The target is a DinB-like domain-containing protein from an unclassified Bacillus.

Target sequence: MLSQLKSIREDLMRCIMEFTEEQFNQKPAEDRWSAAQVAHHLYTTEKQIVGSLRESLELESEKAEERDFSFIVDRTRKVKSETEPPAQFLEKQDVCALLLESRENLEQLVKKEGEEAFINKSIEDEAFGRMSLKNLVDFIGFHEKRHTAQIDEIKSEII

Starting binder sequence: MKKKKLSKKDIKRLRKVHKELKKDGKKKMAEVFERFLKYLEKNDNKVAAGNSLLLNALSGFYDN

Structure prediction before any mutation:
Amino acid sequence: MLSQLKSIREDLMRCIMEFTEEQFNQKPAEDRWSAAQVAHHLYTTEKQIVGSLRESLELESEKAEERDFSFIVDRTRKVKSETEPPAQFLEKQDVCALLLESRENLEQLVKKEGEEAFINKSIEDEAFGRMSLKNLVDFIGFHEKRHTAQIDEIKSEII
Amino acid sequence: MKKKKLSKKDIKRLRKVHKELKKDGKKKMAEVFERFLKYLEKNDNKVAAGNSLLLNALSGFYDN
């Protein structure tokens, strides 16, 4: 469950380290996010998902069929975000500390509750349908992989 | 947690992306969009602000 997320995080960190602080905050266009904003969005999303996991683990729910959400990595089509990341300059050290914080919170939750609890409980998502809590953890990884590809694209455009 | 109503423009964009995903043969993602559009229709186009997995997963490619 967590080992795949570790590999994906290593790829993200490798990509971030290739930017200077200025390049990290450079928007490739007026209407596109900087790498810093994308990375901060990963933190915000993981933090929200961990909060949802923590709440769902305290509730009764049905066991759901395990599903494969790896298809979300495909960036062929995009829609607008309903939330904006910070607009101010973000230091790589600060963003990386936030990413570490949200990941540590996830890891501690999994260690405290055990993997079996995540397999046996579920939530209902308005777009993705019924998801086991394990599927939601997997989603964190696939979402991060999708955005790591976005940051790599930004790198090719400005470095 | 507050709910946010998506604009008619946002809905039109989601429907366009859904159609394009079907045309491109992106079957699983097209099903995700179809489910979301059905949910919006039943819920007066409202979502929990900042907590939609679909909108969060696809964010970062936009004119935000």
């Amino acid at each position: 469950m967590l080992s795949q997320l570790k590999s994906i995080r290593e790829d993200l960190m490798r990509c971030i380290m290739e930017f200077t602080e200025e390049q990290f905050n450079q928007k490739p266009a007026e209407d596109r996010w900087s790498a810093a904003q994308v990375a901060h969005h990963l933190y915000t999303t993981e933090k929200q998902i961990v909060g949802s996991l923590r709440e769902s683990l305290e509730l009764e729910s049905e066991k759901a069929e395990e599903r494969d959400f790896s298809f979300i990595v495909d960036r062929t089509r995009k829609v607008k975000s309903e939330t904006e990341p910070p607009a101010q300059f973000l230091e790589k050290q600060d963003v990386c500390a936030l990413l570490l914080e949200s990941r540590e919170n996830l890891e501690q939750l999994v260690k405290k509750e055990g993997e079996e609890a995540f397999i046996n409980k579920s939530i209902e998502d308005e777009a993705f349908g019924r998801m086991s809590l394990k599927n939601l953890v997997d989603f964190i990884g696939f979402h991060e992989k999708r955005h790591t590809a976005q940051i790599d694209e930004i790198k090719s455009e400005i470095i | 947690m507050k709910k946010k109503k998506l604009s008619k423009k946002d809905i039109k964009r989601l429907r366009k992306v859904h159609k394009e995903l079907k045309k491109d043969g992106k079957k699983k993602m097209a099903e995700v969009f179809e489910r979301f559009l059905k949910y919006l229709e039943k819920n007066d186009n409202k979502v929990a602000a900042g907590n939609s997995l679909l909108l969060n997963a696809l964010s970062g490619f936009y004119d935000n």

All structures here are modelled, and each effect on binding is a computational judgment of the interface, not a measurement.

## Mutant 1: F36→W

Binder F36, in the second helix, packs against target loop residues E126 and A127. The interface after F36→W is predicted to be far less stable, so the starting design remains the incumbent. W36 keeps only A127, the pose shifts, and binder L53 loses target D125 and F128. The larger ring probably cannot fit without displacing the binder.

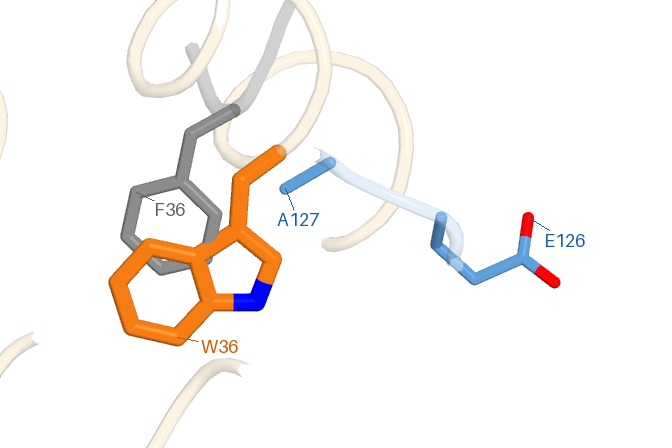
F36→W beside target E126 and A127, with the old side chain gray, the new one orange and target residues blue. The close-ups each come from a single predicted structure, whose polar contacts are dashed; the text follows the consensus of the predictions, so the two can differ.

## Mutant 2: G50→L

Binder G50, in a loop, hydrogen-bonds through its backbone to target Q48 and E82. G50→L yields a binder predicted to match the incumbent and is not kept. L50 loses both bonds and only grazes Q48, while binder R35 gains a salt bridge to target E124. The bonds appear dispensable, or their loss is offset.

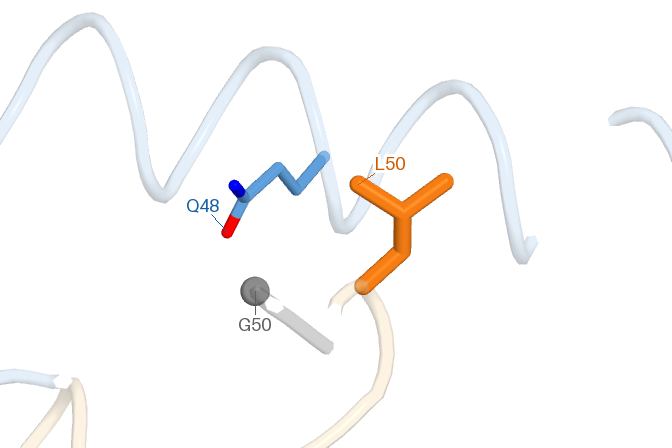
G50→L near target Q48, with the old binder laid onto the new pose.

## Mutant 3: M29→I and L55→F

Binder M29, in the second helix, rests on target F71 and I72, and L55, in the third, on target E82. With M29→I and L55→F, the modelled association is strongly disfavored relative to the incumbent. I29 keeps only F71, F55 turns to target A127, and binder R35 loses target E126 and G129. Either change in shape could be disturbing the second helix's fit.

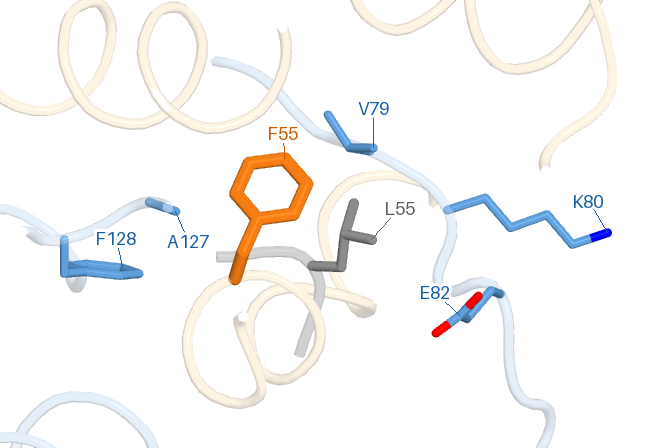
L55→F among target V79, K80, E82, A127 and F128.

## Mutant 4: L53→M and L58→N

Both positions lie in the binder's third helix. L53 nestles among target I49, D125, F128, M131, L136 and F139, and L58 touches target V79. Under L53→M and L58→N, predicted binding worsens sharply. No reliable pose emerges, so the new contacts are unknown. A more flexible chain in a largely hydrophobic pocket and a polar amide in place of leucine are both plausible causes.

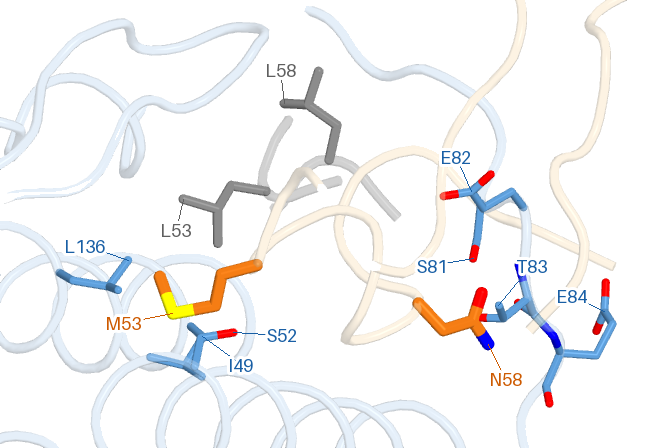
L53→M and L58→N laid onto the earlier design's pose, near target I49, S52, S81, E82, T83, E84 and L136.

## Mutant 5: F33→M and L53→F

Binder F33, in the second helix, contacts target V79, while L53 occupies its hydrophobic pocket. The computed call on F33→M with L53→F is strongly unfavorable. The pose shifts and M33 moves to target F71. F53 gains target F69 but gives up I49 and F139. The ring may suit the pocket poorly, although the replacement at 33 could also be responsible.

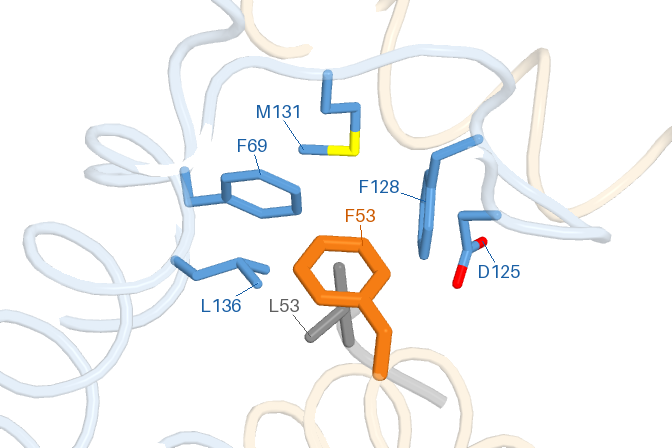
L53→F among target F69, D125, F128, M131 and L136, with the old binder laid onto the new pose.

## Mutant 6: K28→E

Binder K28, in the second helix, lies against target F71. The modelled interface after K28→E is plausibly more stable, and this mutant becomes the incumbent. E28 still lies against F71 and binder L53 loses target L136, so the contacts do not explain the gain. One possibility is that a less positive binder better suits the target loop bearing R75, R77 and K78.

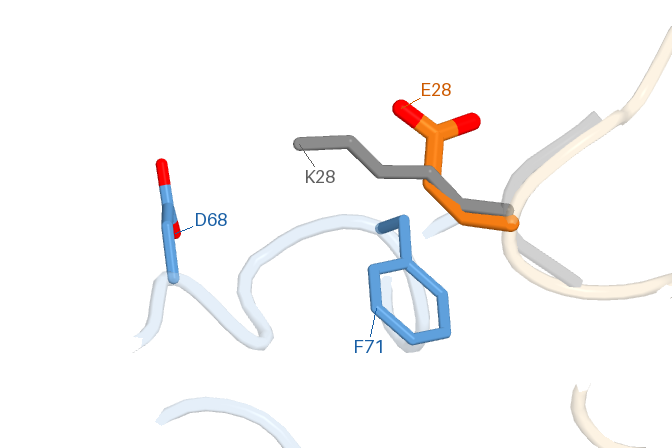
K28→E near target D68 and F71.

## Mutant 7: G60→F

Binder G60, in the loop after the third helix, only brushes target W33, V79 and Q150. G60→F yields a binder predicted to be looser than the incumbent. F60 packs on target F128 in a shifted pose, which brings binder D10 close to the like-charged target E82. The original arrangement probably has no room for a ring here.

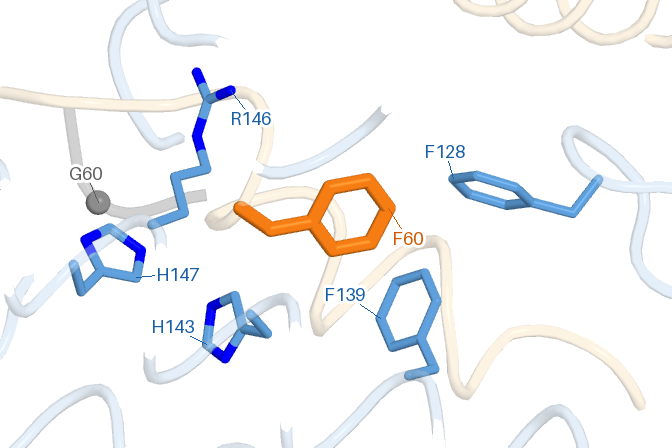
G60→F among target F128, F139, H143, R146 and H147, with the old binder laid onto the new pose.

## Mutant 8: N51→K and F61→E

Both are binder loop positions. In the incumbent, N51 makes marginal contact with target E82, and F61 leans on target R32. With N51→K and F61→E, the predicted association is favored, and both replacements join E28 in the new incumbent. K51 packs on target Q48. E61 forms salt bridges with target R75 and K78 and packs on K78 and Q150, while the backbone of binder G60 hydrogen-bonds to Q150. An acid is a reasonable match for this basic patch, but neither replacement can be credited alone.

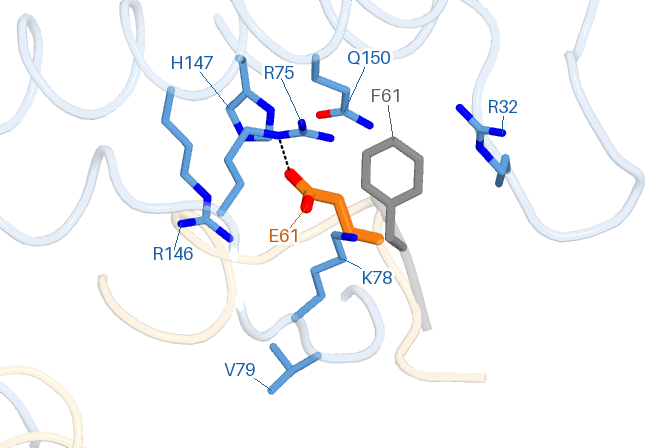
F61→E among target R32, R75, K78, V79, R146, H147 and Q150.

## Mutant 9: M29→N and G60→W

Binder M29 spans target F71 and I72, and G60 makes its backbone bond to target Q150. Under M29→N and G60→W, predicted binding worsens. N29 reaches only F71, and W60 trades the Q150 bond for packing on target W33 and S81. The result is consistent with bulk being unwelcome at 60, though reduced hydrophobic contact at 29 may contribute.

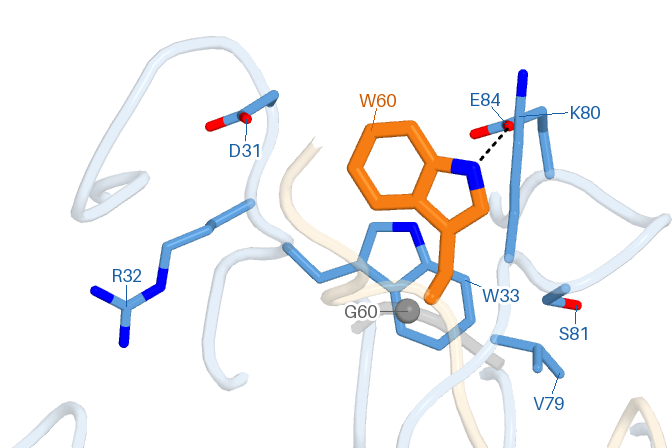
G60→W among target D31, R32, W33, V79, K80, S81 and E84.

## Mutant 10: E61→P and Y62→T

In the binder's tail, E61 pairs with target R75 and K78, and Y62 touches target D31 and K80. The computed call on E61→P with Y62→T is neutral, and the incumbent stays. P61 settles against target D31, R32 and W33, while T62 keeps only K80. The salt bridges therefore seem replaceable, perhaps because the tail finds other packing.

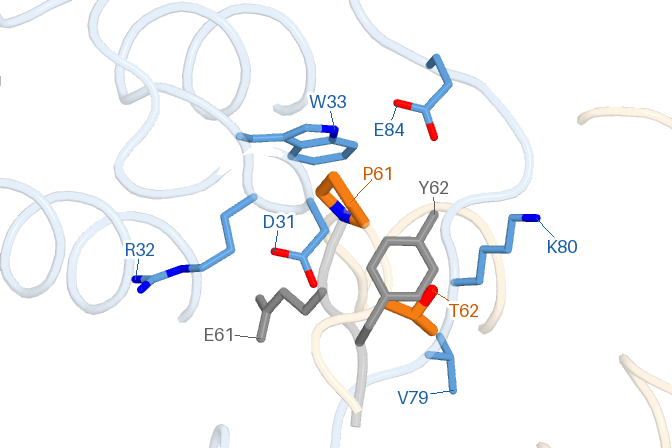
E61→P and Y62→T near target D31, R32, W33, V79, K80 and E84, with the old binder laid onto the new pose.

## Mutant 11: D24→E and N56→A

Binder D24, in the first helix, forms a salt bridge with target R77. N56, in the third, hydrogen-bonds through its backbone to target H41 and H143. After D24→E and N56→A, the modelled interface is plausibly as stable as before, and neither is kept. All these interactions survive, presumably because glutamate preserves the charge and backbone bonds do not need the asparagine side chain.

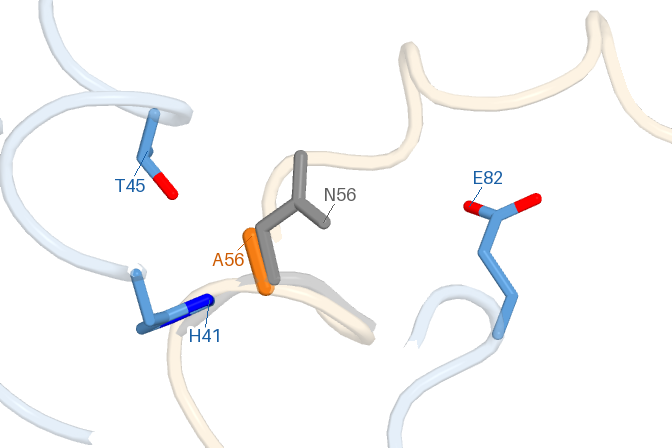
N56→A near target H41, T45 and E82.

## Mutant 12: V17→I

Binder V17, in the first helix, packs against target R77. V17→I yields a binder predicted to be equivalent to the incumbent, which stays. I17 makes the same contact, so the extra methylene apparently fits without finding a new partner.

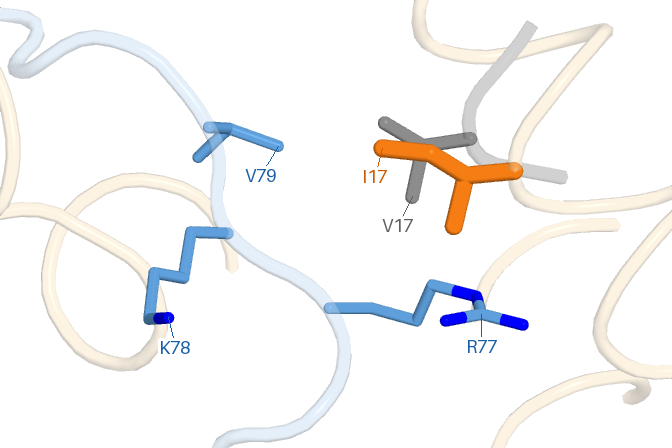
V17→I beside target R77, K78 and V79.

## Mutant 13: D24→E and L58→F

Binder D24 pairs with target R77, while L58 now packs on target R146 and shares a backbone hydrogen bond with target V79. With D24→E and L58→F, the predicted association is on par with the incumbent, and neither is adopted. These interactions persist and F58 also reaches target I72. However, binder M29 loses I72 and binder L54 loses target F128, so the ring may simply redistribute packing.

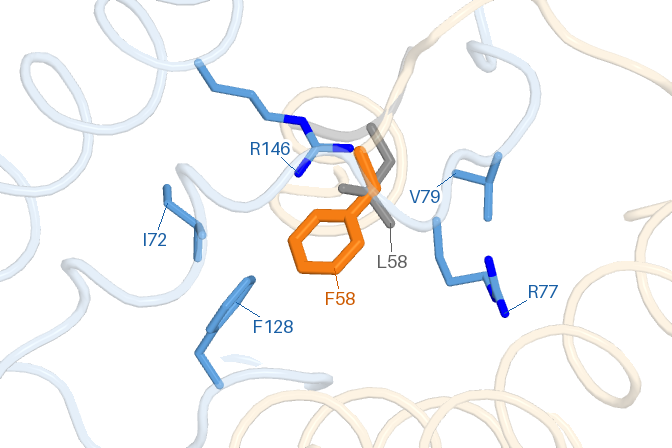
L58→F among target I72, R77, V79, F128 and R146.

## Mutant 14: Y62→T

This time the tail residue Y62, which contacts target D31 and K80, is replaced alone. Under Y62→T, predicted binding holds, and the incumbent is retained. T62 keeps K80 and loses D31, suggesting that the aromatic ring contributes little.

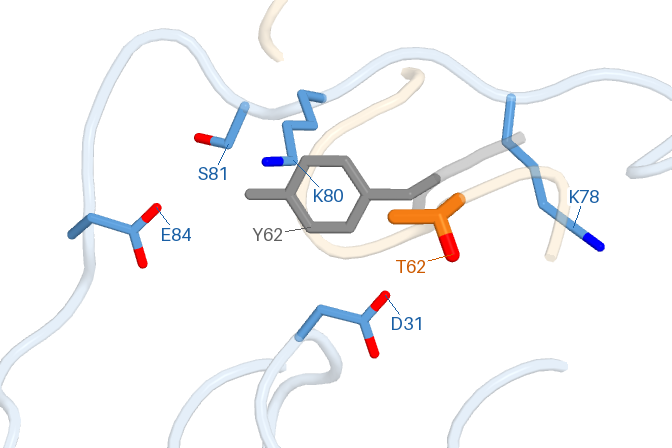
Y62→T near target D31, K78, K80, S81 and E84.

## Mutant 15: L53→T

Binder L53 fills the pocket lined by target I49, D125, F128, M131, L136 and F139. The computed call on L53→T is unfavorable. T53 hydrogen-bonds to D125 and still touches F128 and F139, but loses I49, M131 and L136. The new polar bond probably cannot repay the lost hydrophobic packing. As the earlier methionine and phenylalanine mutants also hint, leucine's shape seems to matter.

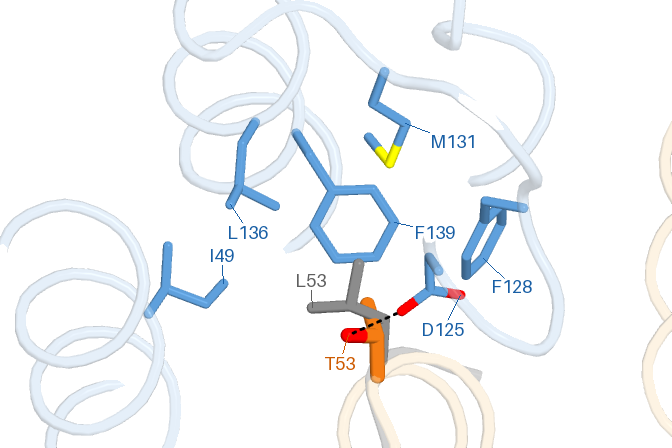
L53→T among target I49, D125, F128, M131, L136 and F139.

## Mutant 16: R13→K and E61→L

Binder R13, in the first helix, skims target K78 and K80. E61 has salt bridges to target R75 and K78 and also touches Q150. The modelled interface after R13→K and E61→L is plausibly less stable. K13 only skims K80, L61 keeps just its packing on K78, and binder Y62 loses target D31. Leucine may forfeit the charge pairing without the alternative packing that proline found, though an effect of K13 cannot be excluded.

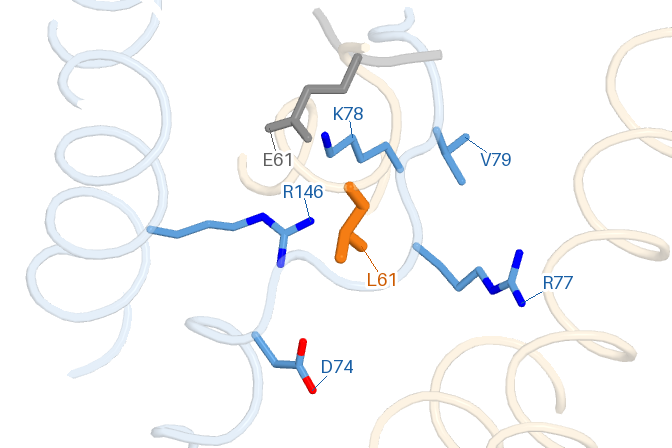
E61→L among target D74, R77, K78, V79 and R146, with the old binder laid onto the new pose.

## Mutant 17: F33→I and S52→P

Binder F33 rests on target V79, and S52, just before the third helix, lightly touches target E82 and E126. F33→I with S52→P yields a binder predicted to be looser than the incumbent. Neither new residue holds a consistent target contact, and binder G50 loses its bond to E82. Isoleucine may be too short to reach V79, or proline may distort the approach to the helix.

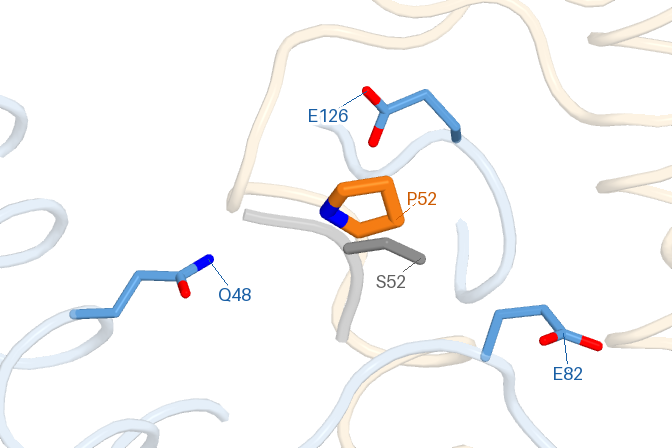
S52→P near target Q48, E82 and E126.

## Mutant 18: M29→W and D63→K

Binder M29 packs on target F71 and I72, and D63, in the tail, has only slight contact with target K78. With M29→W and D63→K, the predicted association is on par with the incumbent, which stays. W29 keeps both partners, adds target F128, and hydrogen-bonds to the backbone of target F71 and D74. K63 packs on target K80. Binder L58 loses its backbone bond to target V79 and Y62 loses target D31, which may cancel the gains.

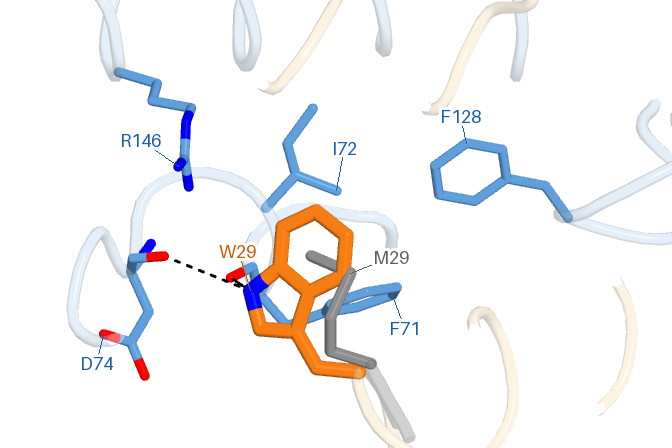
M29→W among target F71, I72, D74, F128 and R146.

## The final design

The best design overall is mutant 8, which carries K28→E, N51→K and F61→E. It is predicted to bind better than the starting design, and its interface is modelled with confidence.

Final binder sequence: MKKKKLSKKDIKRLRKVHKELKKDGKKEMAEVFERFLKYLEKNDNKVAAGKSLLLNALSGEYDN

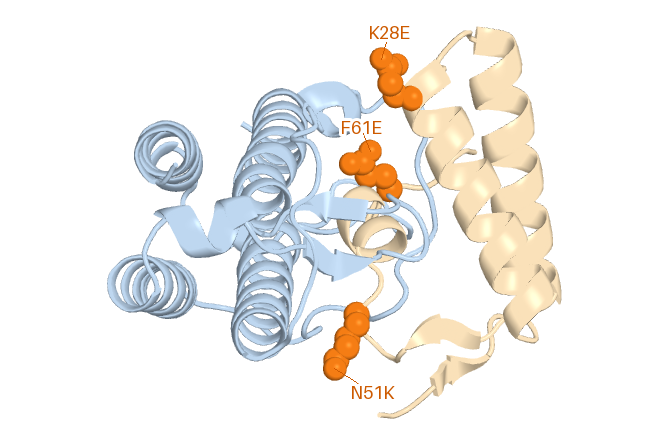
The whole final complex, with the target pale blue, the binder pale orange and the side chains that differ from the start as orange spheres.

## What the predictions favor

The predictions favor a hydrophobic center made by the binder's second and third helices. Leucine at 53 fills the target pocket around I49, F128, M131 and F139. Binder V32, F36 and L54 cover target A127, and F33 rests on target V79. Position 29 appears to need a large nonpolar side chain, such as methionine or tryptophan, that spans target F71 and I72.

Acidic residues line the target's basic loop, with binder E20 and D24 at R77 and binder E61 at R75 and K78. Of these, 24 accepts either acid, and 61 also tolerates proline. Glutamate is favored over lysine at 28 for reasons the contacts leave open, while K51 is supported only together with E61. Binder 56 to 58 supply backbone hydrogen bonds, and the modest replacements V17→I, G50→L, N56→A, L58→F and Y62→T are tolerated without predicted gain.

The clearest things to avoid are tryptophan at 36, an aromatic ring in place of G60 and a small polar residue at 53. Every mutant that replaces F33 or L53, or shortens M29, is predicted to bind worse, although most of those carry a second replacement.